# Side-chain substitutions in a minibinder against a DUF7878 protein

The target was a DUF7878 domain-containing protein from Bacilli.

Target sequence: MKFELDQTNQIEPKLLKKRNGKLLVDIQGRLDIFVNDRCFFSEPSLALLEFGVALKRWNREDHFRYFTMEHDEREGPILAFIEKEACRWSLFSIWQECDAHEPLTFEVVSGAVDTFLLELDKDLINNYGIKIDDFI

Starting binder sequence: SPRALEKTPFGRAAKEAIEWFALRQGPGAASAFLDELEREDPILGAFLREVFEELAAELVERKRLNRR

Backbone model:
Amino acid sequence: MKFELDQTNQIEPKLLKKRNGKLLVDIQGRLDIFVNDRCFFSEPSLALLEFGVALKRWNREDHFRYFTMEHDEREGPILAFIEKEACRWSLFSIWQECDAHEPLTFEVVSGAVDTFLLELDKDLINNYGIKIDDFI
Amino acid sequence: SPRALEKTPFGRAAKEAIEWFALRQGPGAASAFLDELEREDPILGAFLREVFEELAAELVERKRLNRR
Repeated sequence: MKFELDQTNQIEPKLLKKRNGKLLVDIQGRLDIFVNDRCFFSEPSLALLEFGVALKRWNREDHFRYFTMEHDEREGPILAFIEKEACRWSLFSIWQECDAHEPLTFEVVSGAVDTFLLELDKDLINNYGIKIDDFI
Repeated sequence: SPRALEKTPFGRAAKEAIEWFALRQGPGAASAFLDELEREDPILGAFLREVFEELAAELVERKRLNRR
């Protein structure tokens, strides 16, 4: 997963100090997901803090399905990690740009999530002085 | 009208609580909670369902306007 926080939108300092819930949808950024050098998912503006909170709440034992307040959930998940068989995971998104035919291991998926969360936390601290855990 | 509760201090507090819950837990968790609440207290449940749906529609429309 590769991301970049969108800093063109000004965030009110008052919201940052209070850790206001609006930040969950006000903090936007680009998210790209590649599978074997193919672009599976590319969204220029996603609620990255909302997504980060969803990933932190994922128990890692079940399927993961991310639904955003910014889109009609009845169309399906923005991103999903689905275990098909023992040690076989696949990606799904209502916005996917290609089929991800090759199975992924849990270690690959979980490691990418861990790396994303670590990098997002660093960028949130640097840019806004907040942490994902402030919103859990 | 379920929105009559919004004129009360309790209704305003409940409105903020459901908005915060939906943003943190996601729309699926909020909908499931409201399904349960509507069975226990139909008036309060209907009020908070309207609050949730208005917030969701507002955020969807905001995103639509920001897409180029």

All structures and binding effects here came from model predictions, so experiments might show something different.

## 1. Tyrosine at position 62

Tyrosine in place of the binder's Arg62 was predicted to be deleterious. From helix 4, the arginine had formed salt bridges with target Asp26 and Glu70 and a hydrogen bond to the backbone of target Val25, despite the like charge of target Lys22 nearby. The variant could not be placed reliably, probably because a neutral ring could not replace those charge pairs. The starting design remained the template, the best design so far and the base for the next step.

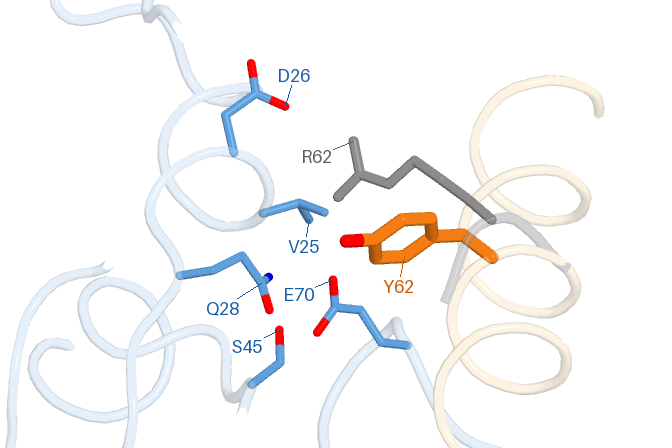
Tyrosine (orange) in place of Arg62 (gray), with target Val25, Asp26 and Glu70 among the residues in blue. Each close-up shows one of several predicted models, with close polar atoms joined by dashes; the text goes by what most predictions agree on, which may be fewer bonds.

## 2. Arginine at position 56

Arginine in place of Ala56 had a large positive predicted effect, and this variant became the template. The helix 4 alanine had only grazed target Met69, whereas arginine reached target Glu73 and formed a salt bridge. That pairing apparently outweighed the nearby positive charge of target Arg74, along with the loss of binder Arg24's contact with target Ile136 and binder Gly28's backbone hydrogen bond to Glu73.

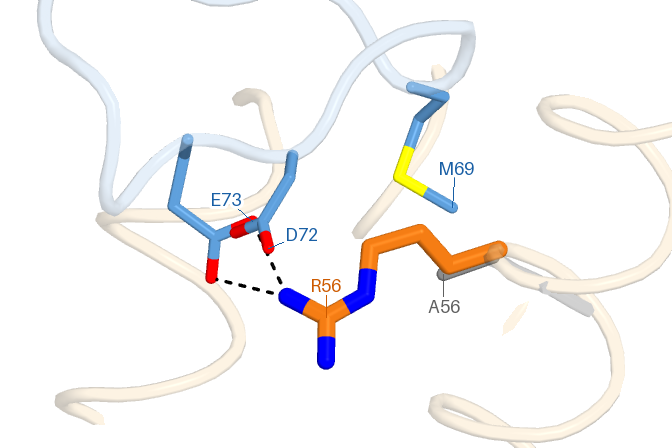
Arginine in place of Ala56, with target Met69, Asp72 and Glu73.

## 3. Asparagine at position 63

With asparagine in place of Lys63, the predicted effect was strongly negative. This helix 4 lysine had lain against target Glu70, paired with its charge, and hydrogen-bonded to target Gln28 and the backbone of target Ser45. Asparagine is shorter and uncharged, which may explain why the variant had no dependable binding position. Lysine stayed.

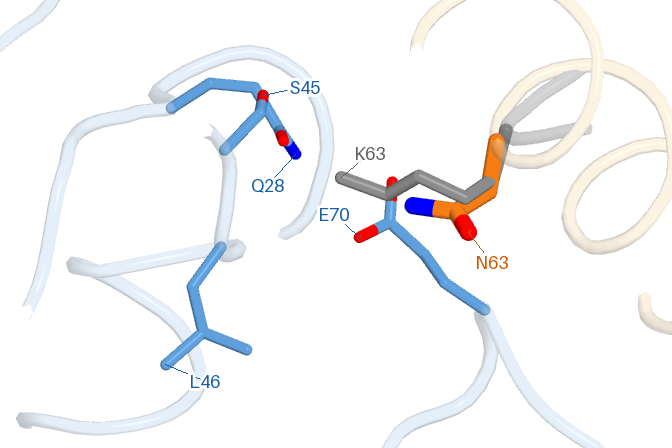
Asparagine in place of Lys63, with target Gln28, Ser45 and Glu70.

## 4. Lysine at position 67

Lysine in place of Arg67, near the end of helix 4, was predicted to be neutral. It kept the salt bridge to target Glu43 but gave up arginine's contact with target Trp95, suggesting that this contact added little. The template did not change.

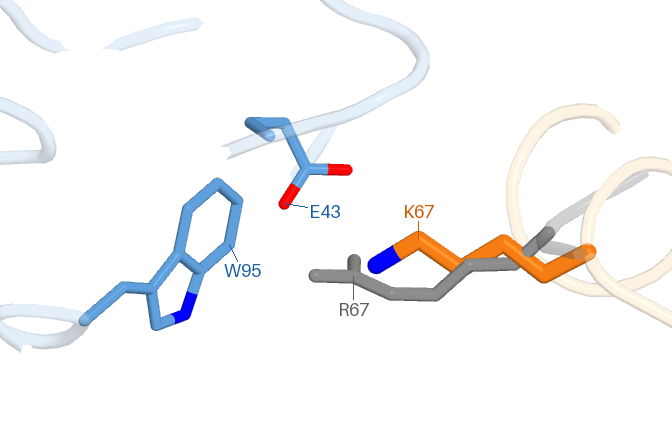
Lysine in place of Arg67, with target Glu43 and Trp95.

## 5. Phenylalanine at 23 and valine at 55

This step combined phenylalanine in place of Leu23 with valine in place of Leu55, and the predicted effect was negative. On helix 2, phenylalanine retained leucine's contacts with target Leu24, Val25 and Met69 and added Gly21. On helix 4, the shorter valine nearly lost touch with target Met69, while binder Arg56 gained hydrogen bonds to the target backbone at Met69 and His71. Looser packing around Met69 was a plausible cause, but neither substitution was tested alone. Both were dropped.

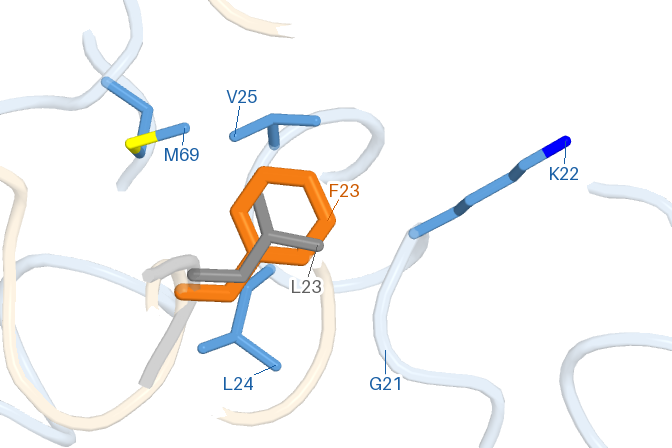
Phenylalanine in place of Leu23, with target Gly21, Leu24, Val25 and Met69.

## 6. Methionine at position 28

Methionine in place of Gly28 was predicted to be beneficial and was carried forward. The helix 3 glycine had scarcely reached target Glu73. Methionine rested against both Phe67 and Glu73 of the target, and binder Arg56 now also packed against Glu73. The flexible, nonpolar side chain probably covered surface that glycine had left open.

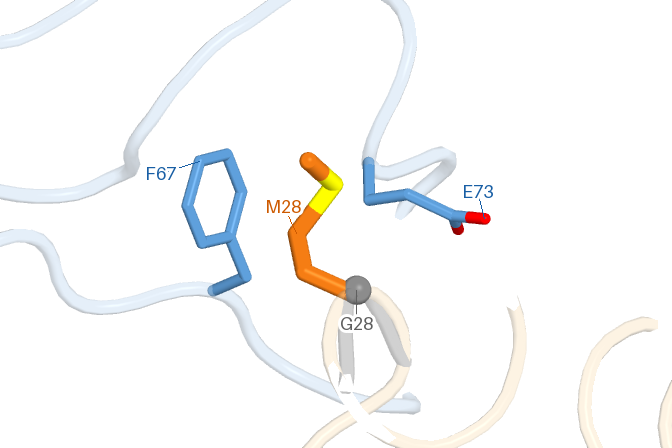
Methionine in place of Gly28, with target Phe67 and Glu73.

## 7. Asparagine at position 56

The predicted effect of asparagine in place of Arg56 was negative, so arginine stayed. Packing and a salt bridge with target Glu73 gave way to a hydrogen bond with the backbone of target Met69. The backbone of binder Arg24 also gained a hydrogen bond to target Arg57, but these bonds apparently did not make up for the lost charge pair.

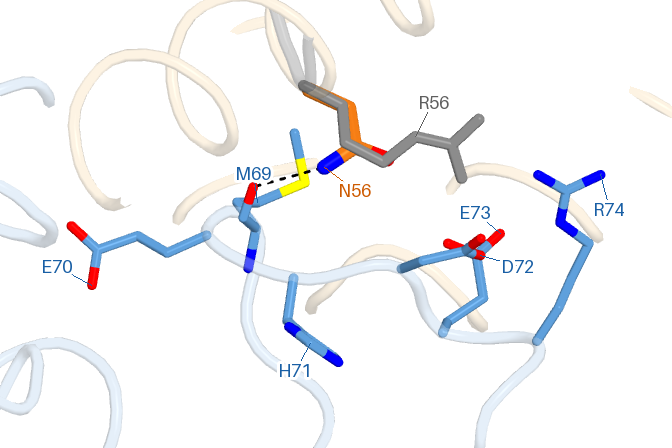
Asparagine in place of Arg56, with target Met69, Glu73 and Arg74.

## 8. Threonine at 23 and serine at 24

Threonine in place of Leu23, together with serine in place of Arg24, was predicted to be strongly deleterious. Leucine had touched target Gly21, Leu24, Val25 and Met69, while arginine had sat near the like charge of target Arg57. With small polar residues at both helix 2 positions, the modelled complex became uncertain. Losing leucine's hydrophobic cover may have mattered, though the effects could not be separated. Neither substitution was kept.

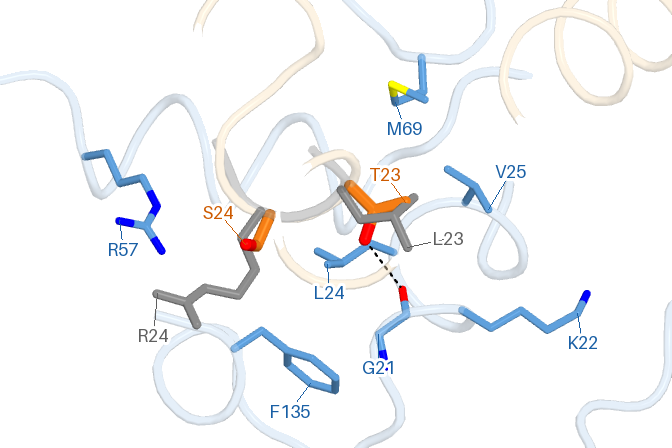
Threonine in place of Leu23 and serine in place of Arg24, with target Leu24, Val25, Arg57 and Met69.

## 9. Tyrosine at position 22

Tyrosine in place of Ala22, on helix 2, had a large negative predicted effect and was set aside. Alanine's methyl group had sat against target Met69, yet the much larger tyrosine hardly touched it. Binder Arg62 lost its packing against target Val25, while binder Arg24 gained contact with target Phe135. The ring may have been too large for the space alanine occupied.

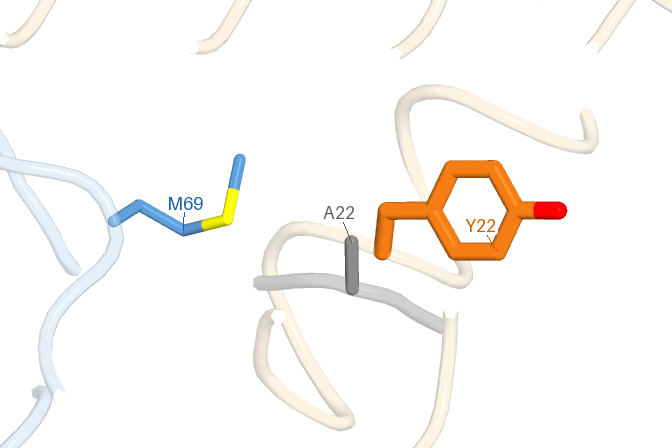
Tyrosine in place of Ala22, with target Met69.

## 10. Lysine at position 56

With lysine in place of Arg56, the prediction was essentially unchanged, and the template kept arginine. Lysine preserved both the packing and the salt bridge with target Glu73, without the close approach to target Arg74. This suggested that a long, positive side chain mattered more than arginine's particular shape.

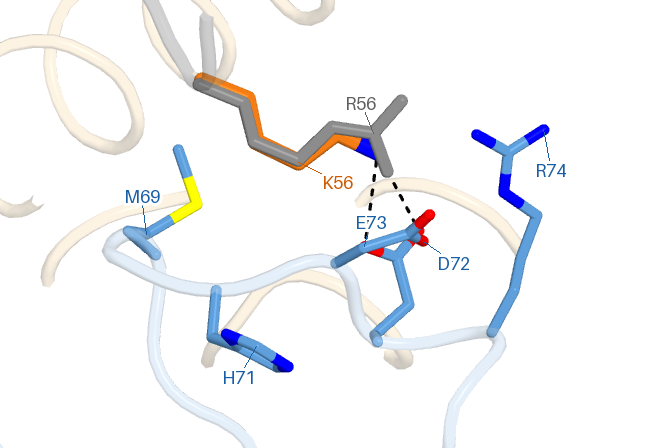
Lysine in place of Arg56, with target Met69, Glu73 and Arg74.

## 11. Leucine at position 22

Leucine in place of Ala22 was predicted to be highly deleterious. It made only glancing contact with target Met69, and neighbouring contacts rearranged. Binder Leu23 lost target Leu24 and Val25, binder Trp20 traded target Gly21 for Lys18, and binder Glu19 gained hydrogen bonds with target Asn20 and Gly21. Even nonpolar bulk seemed to disturb how helix 2 sat, and alanine stayed.

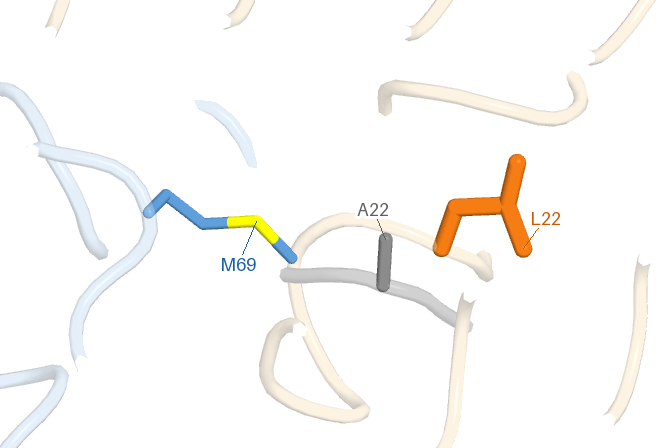
Leucine in place of Ala22, with target Met69.

## 12. Glutamine at 20 and asparagine at 67

For glutamine in place of Trp20 plus asparagine in place of Arg67, the predicted effect was positive, and both entered the template. On helix 2, tryptophan had leaned on target Gly21, Leu24 and Phe135. Glutamine instead hydrogen-bonded to target Asn20 and the Gly21 backbone. Asparagine gave up the salt bridge to target Glu43 and found no lasting partner.

Elsewhere, binder Leu23 exchanged target Leu24 for Lys22, binder Arg62 lost its packing against target Val25, and binder Arg24 gained hydrogen bonds with target Arg19 and Arg57 while its charge no longer sat close to the latter. Glutamine's amide may have suited this polar stretch of the target, but neither substitution could be credited alone.

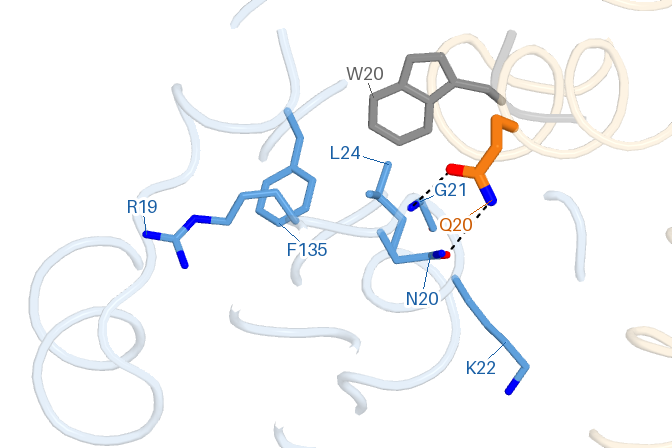
Glutamine in place of Trp20, with target Asn20, Gly21, Leu24 and Phe135.

## 13. Phenylalanine at 25 and methionine at 60

Phenylalanine in place of Gln25 and methionine in place of Val60 were together predicted to be neutral. The helix 2 ring lay against target Arg57, which glutamine had only brushed. On helix 4, methionine kept valine's contacts with target Glu70 and His71 and added Asp72. Binder Arg56 also gained hydrogen bonds to the target backbone at Met69 and His71. The contacts did not explain the lack of gain, and the template stood.

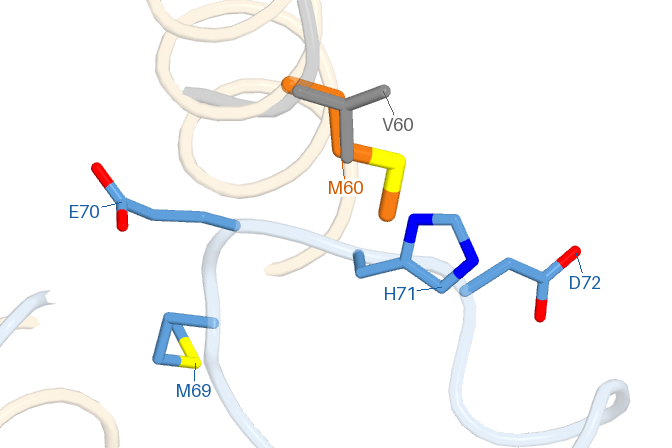
Methionine in place of Val60, with target Glu70, His71 and Asp72.

## 14. Tryptophan at position 22

The predicted effect of tryptophan in place of Ala22 was strongly negative. The indole made little contact with target Met69, and binder Arg56 lost its packing against that residue too. As with tyrosine and leucine, a shortage of room was the likely reason, and alanine was retained.

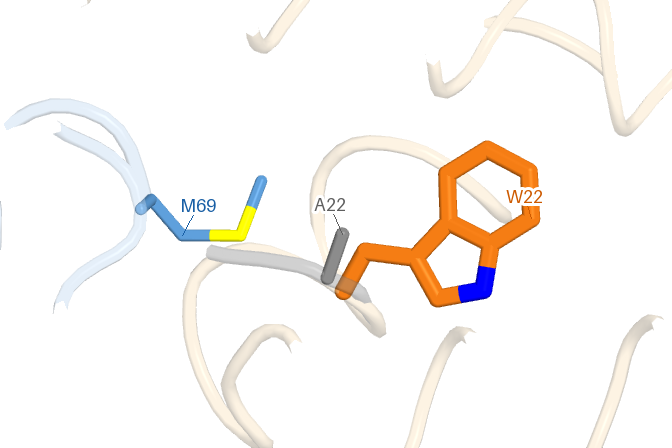
Tryptophan in place of Ala22, with target Met69.

## 15. Phenylalanine at position 56

Phenylalanine in place of Arg56 was predicted to be severely deleterious and was discarded. Arginine had touched target Met69 while pairing with target Glu73, but no trustworthy arrangement emerged for the variant. A rigid, uncharged ring was presumably a poor partner for the glutamate, and it also lacked asparagine's ability to hydrogen-bond.

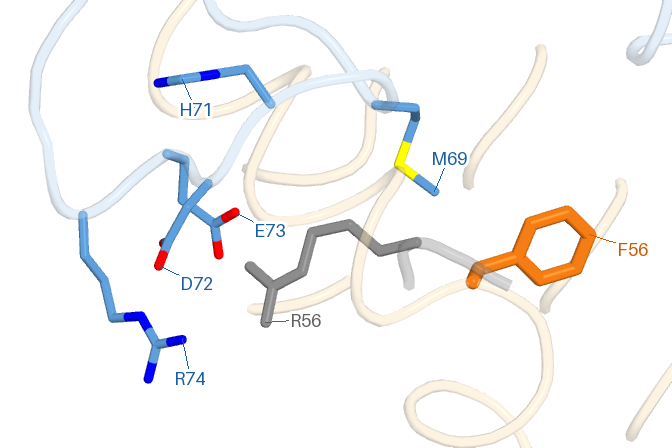
Phenylalanine in place of Arg56, overlaid on the earlier design's pose, with target Met69, Glu73 and Arg74.

## 16. Histidine at position 24

Histidine in place of Arg24 had no appreciable predicted effect. The hydrogen bond to the backbone of target Arg19 was replaced by ring contacts with target Gly21 and Phe135, while the binder's own backbone still bonded to target Arg57. The trade appeared roughly even, and arginine remained in the template.

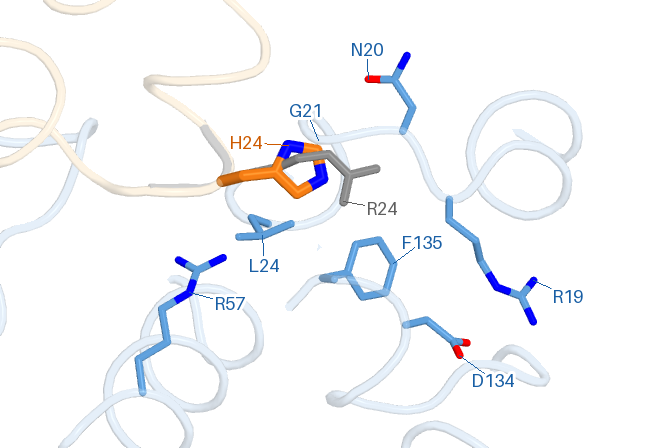
Histidine in place of Arg24, with target Arg19, Gly21, Arg57 and Phe135.

## 17. Glutamine at position 22

Glutamine in place of Ala22 was predicted to be deleterious and was not kept. Like alanine, it touched target Met69, but binder Phe52 on helix 4 no longer did. An unbranched, flexible chain may have been easier to accommodate than leucine or a ring, while still crowding the site.

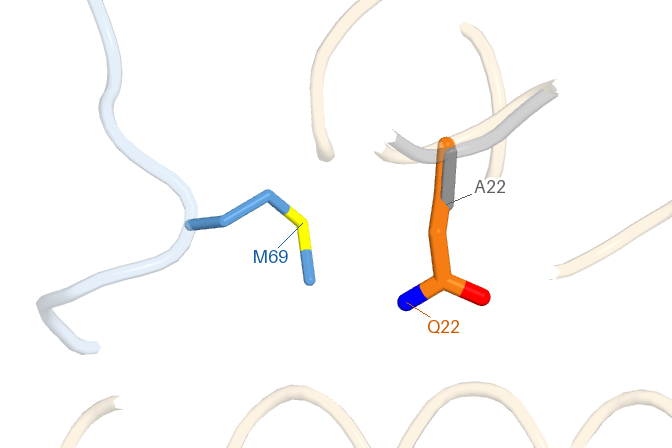
Glutamine in place of Ala22, with target Met69.

## 18. Isoleucine at 22 and tyrosine at 62

Combining isoleucine in place of Ala22 with tyrosine in place of Arg62 gave a large negative predicted effect. Isoleucine maintained contact with target Met69. Tyrosine merely skimmed target Asn9, forfeiting the salt bridges to target Asp26 and Glu70 and the hydrogen bond to target Val25. Given step 1 and the other substitutions at position 22, both may have contributed. The template was unchanged.

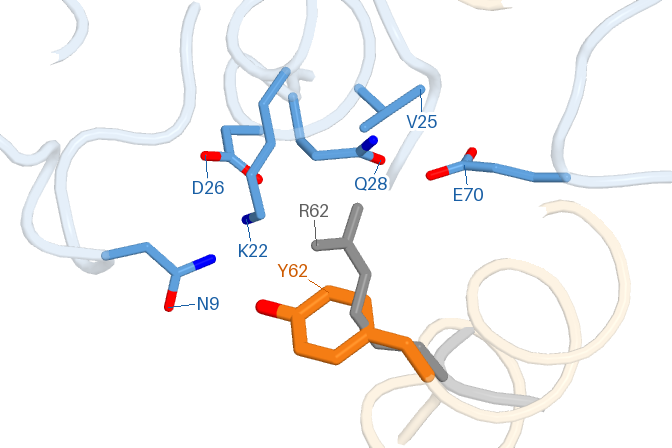
Tyrosine in place of Arg62, with target Asn9, Val25, Asp26 and Glu70.

## 19. Serine at position 63

Serine in place of Lys63 had a negative predicted effect, so lysine stayed. Serine still touched target Glu70 but lost the salt bridge, as well as the hydrogen bonds to target Gln28 and Ser45. New hydrogen bonds from binder Arg56 to the target backbone at Met69 and His71 apparently did not compensate. As in step 3, lysine's reach and charge seemed important.

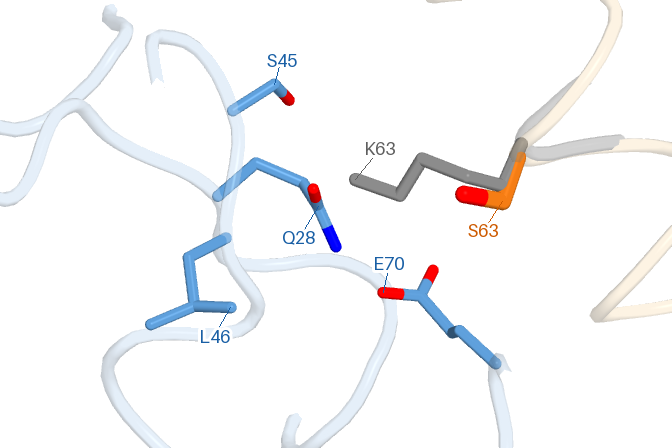
Serine in place of Lys63, with target Gln28, Ser45 and Glu70.

## The best design and what the predictions favored

The best design came from step 12 and was predicted to be far better than the start. It carried glutamine in place of Trp20, methionine in place of Gly28, arginine in place of Ala56 and asparagine in place of Arg67.

Final binder sequence: SPRALEKTPFGRAAKEAIEQFALRQGPMAASAFLDELEREDPILGAFLREVFEELRAELVERKRLNNR

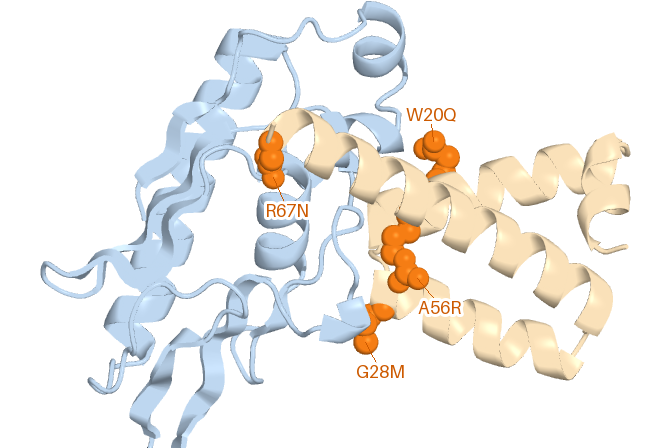
The final complex, with the target in pale blue, the binder in pale orange and side chains that differ from the start as orange spheres.

The predictions favored long, positive side chains along binder helix 4, facing the target's acidic residues: arginine or lysine at 56 for Glu73, arginine at 62 for Asp26 and Glu70, and lysine at 63 for Glu70, Gln28 and Ser45. The charge at binder position 67 appeared dispensable, at least alongside glutamine at 20.

They also favored a snug nonpolar setting for target Met69, supplied by binder Ala22, Pro27, Phe52, Leu55 and Leu59. Around it, binder Leu23 covered target Val25, binder Met28 reached target Phe67 and Glu73, and binder Gln20 hydrogen-bonded to target Asn20 and Gly21. The binder tolerated histidine at 24, or phenylalanine at 25 with methionine at 60, without predicted gain.

The predictions argued against anything larger than alanine at 22, against short polar or aromatic replacements for the charges at 56, 62 and 63, and, on the weaker evidence of paired substitutions, against shortening the leucines at 23 and 55.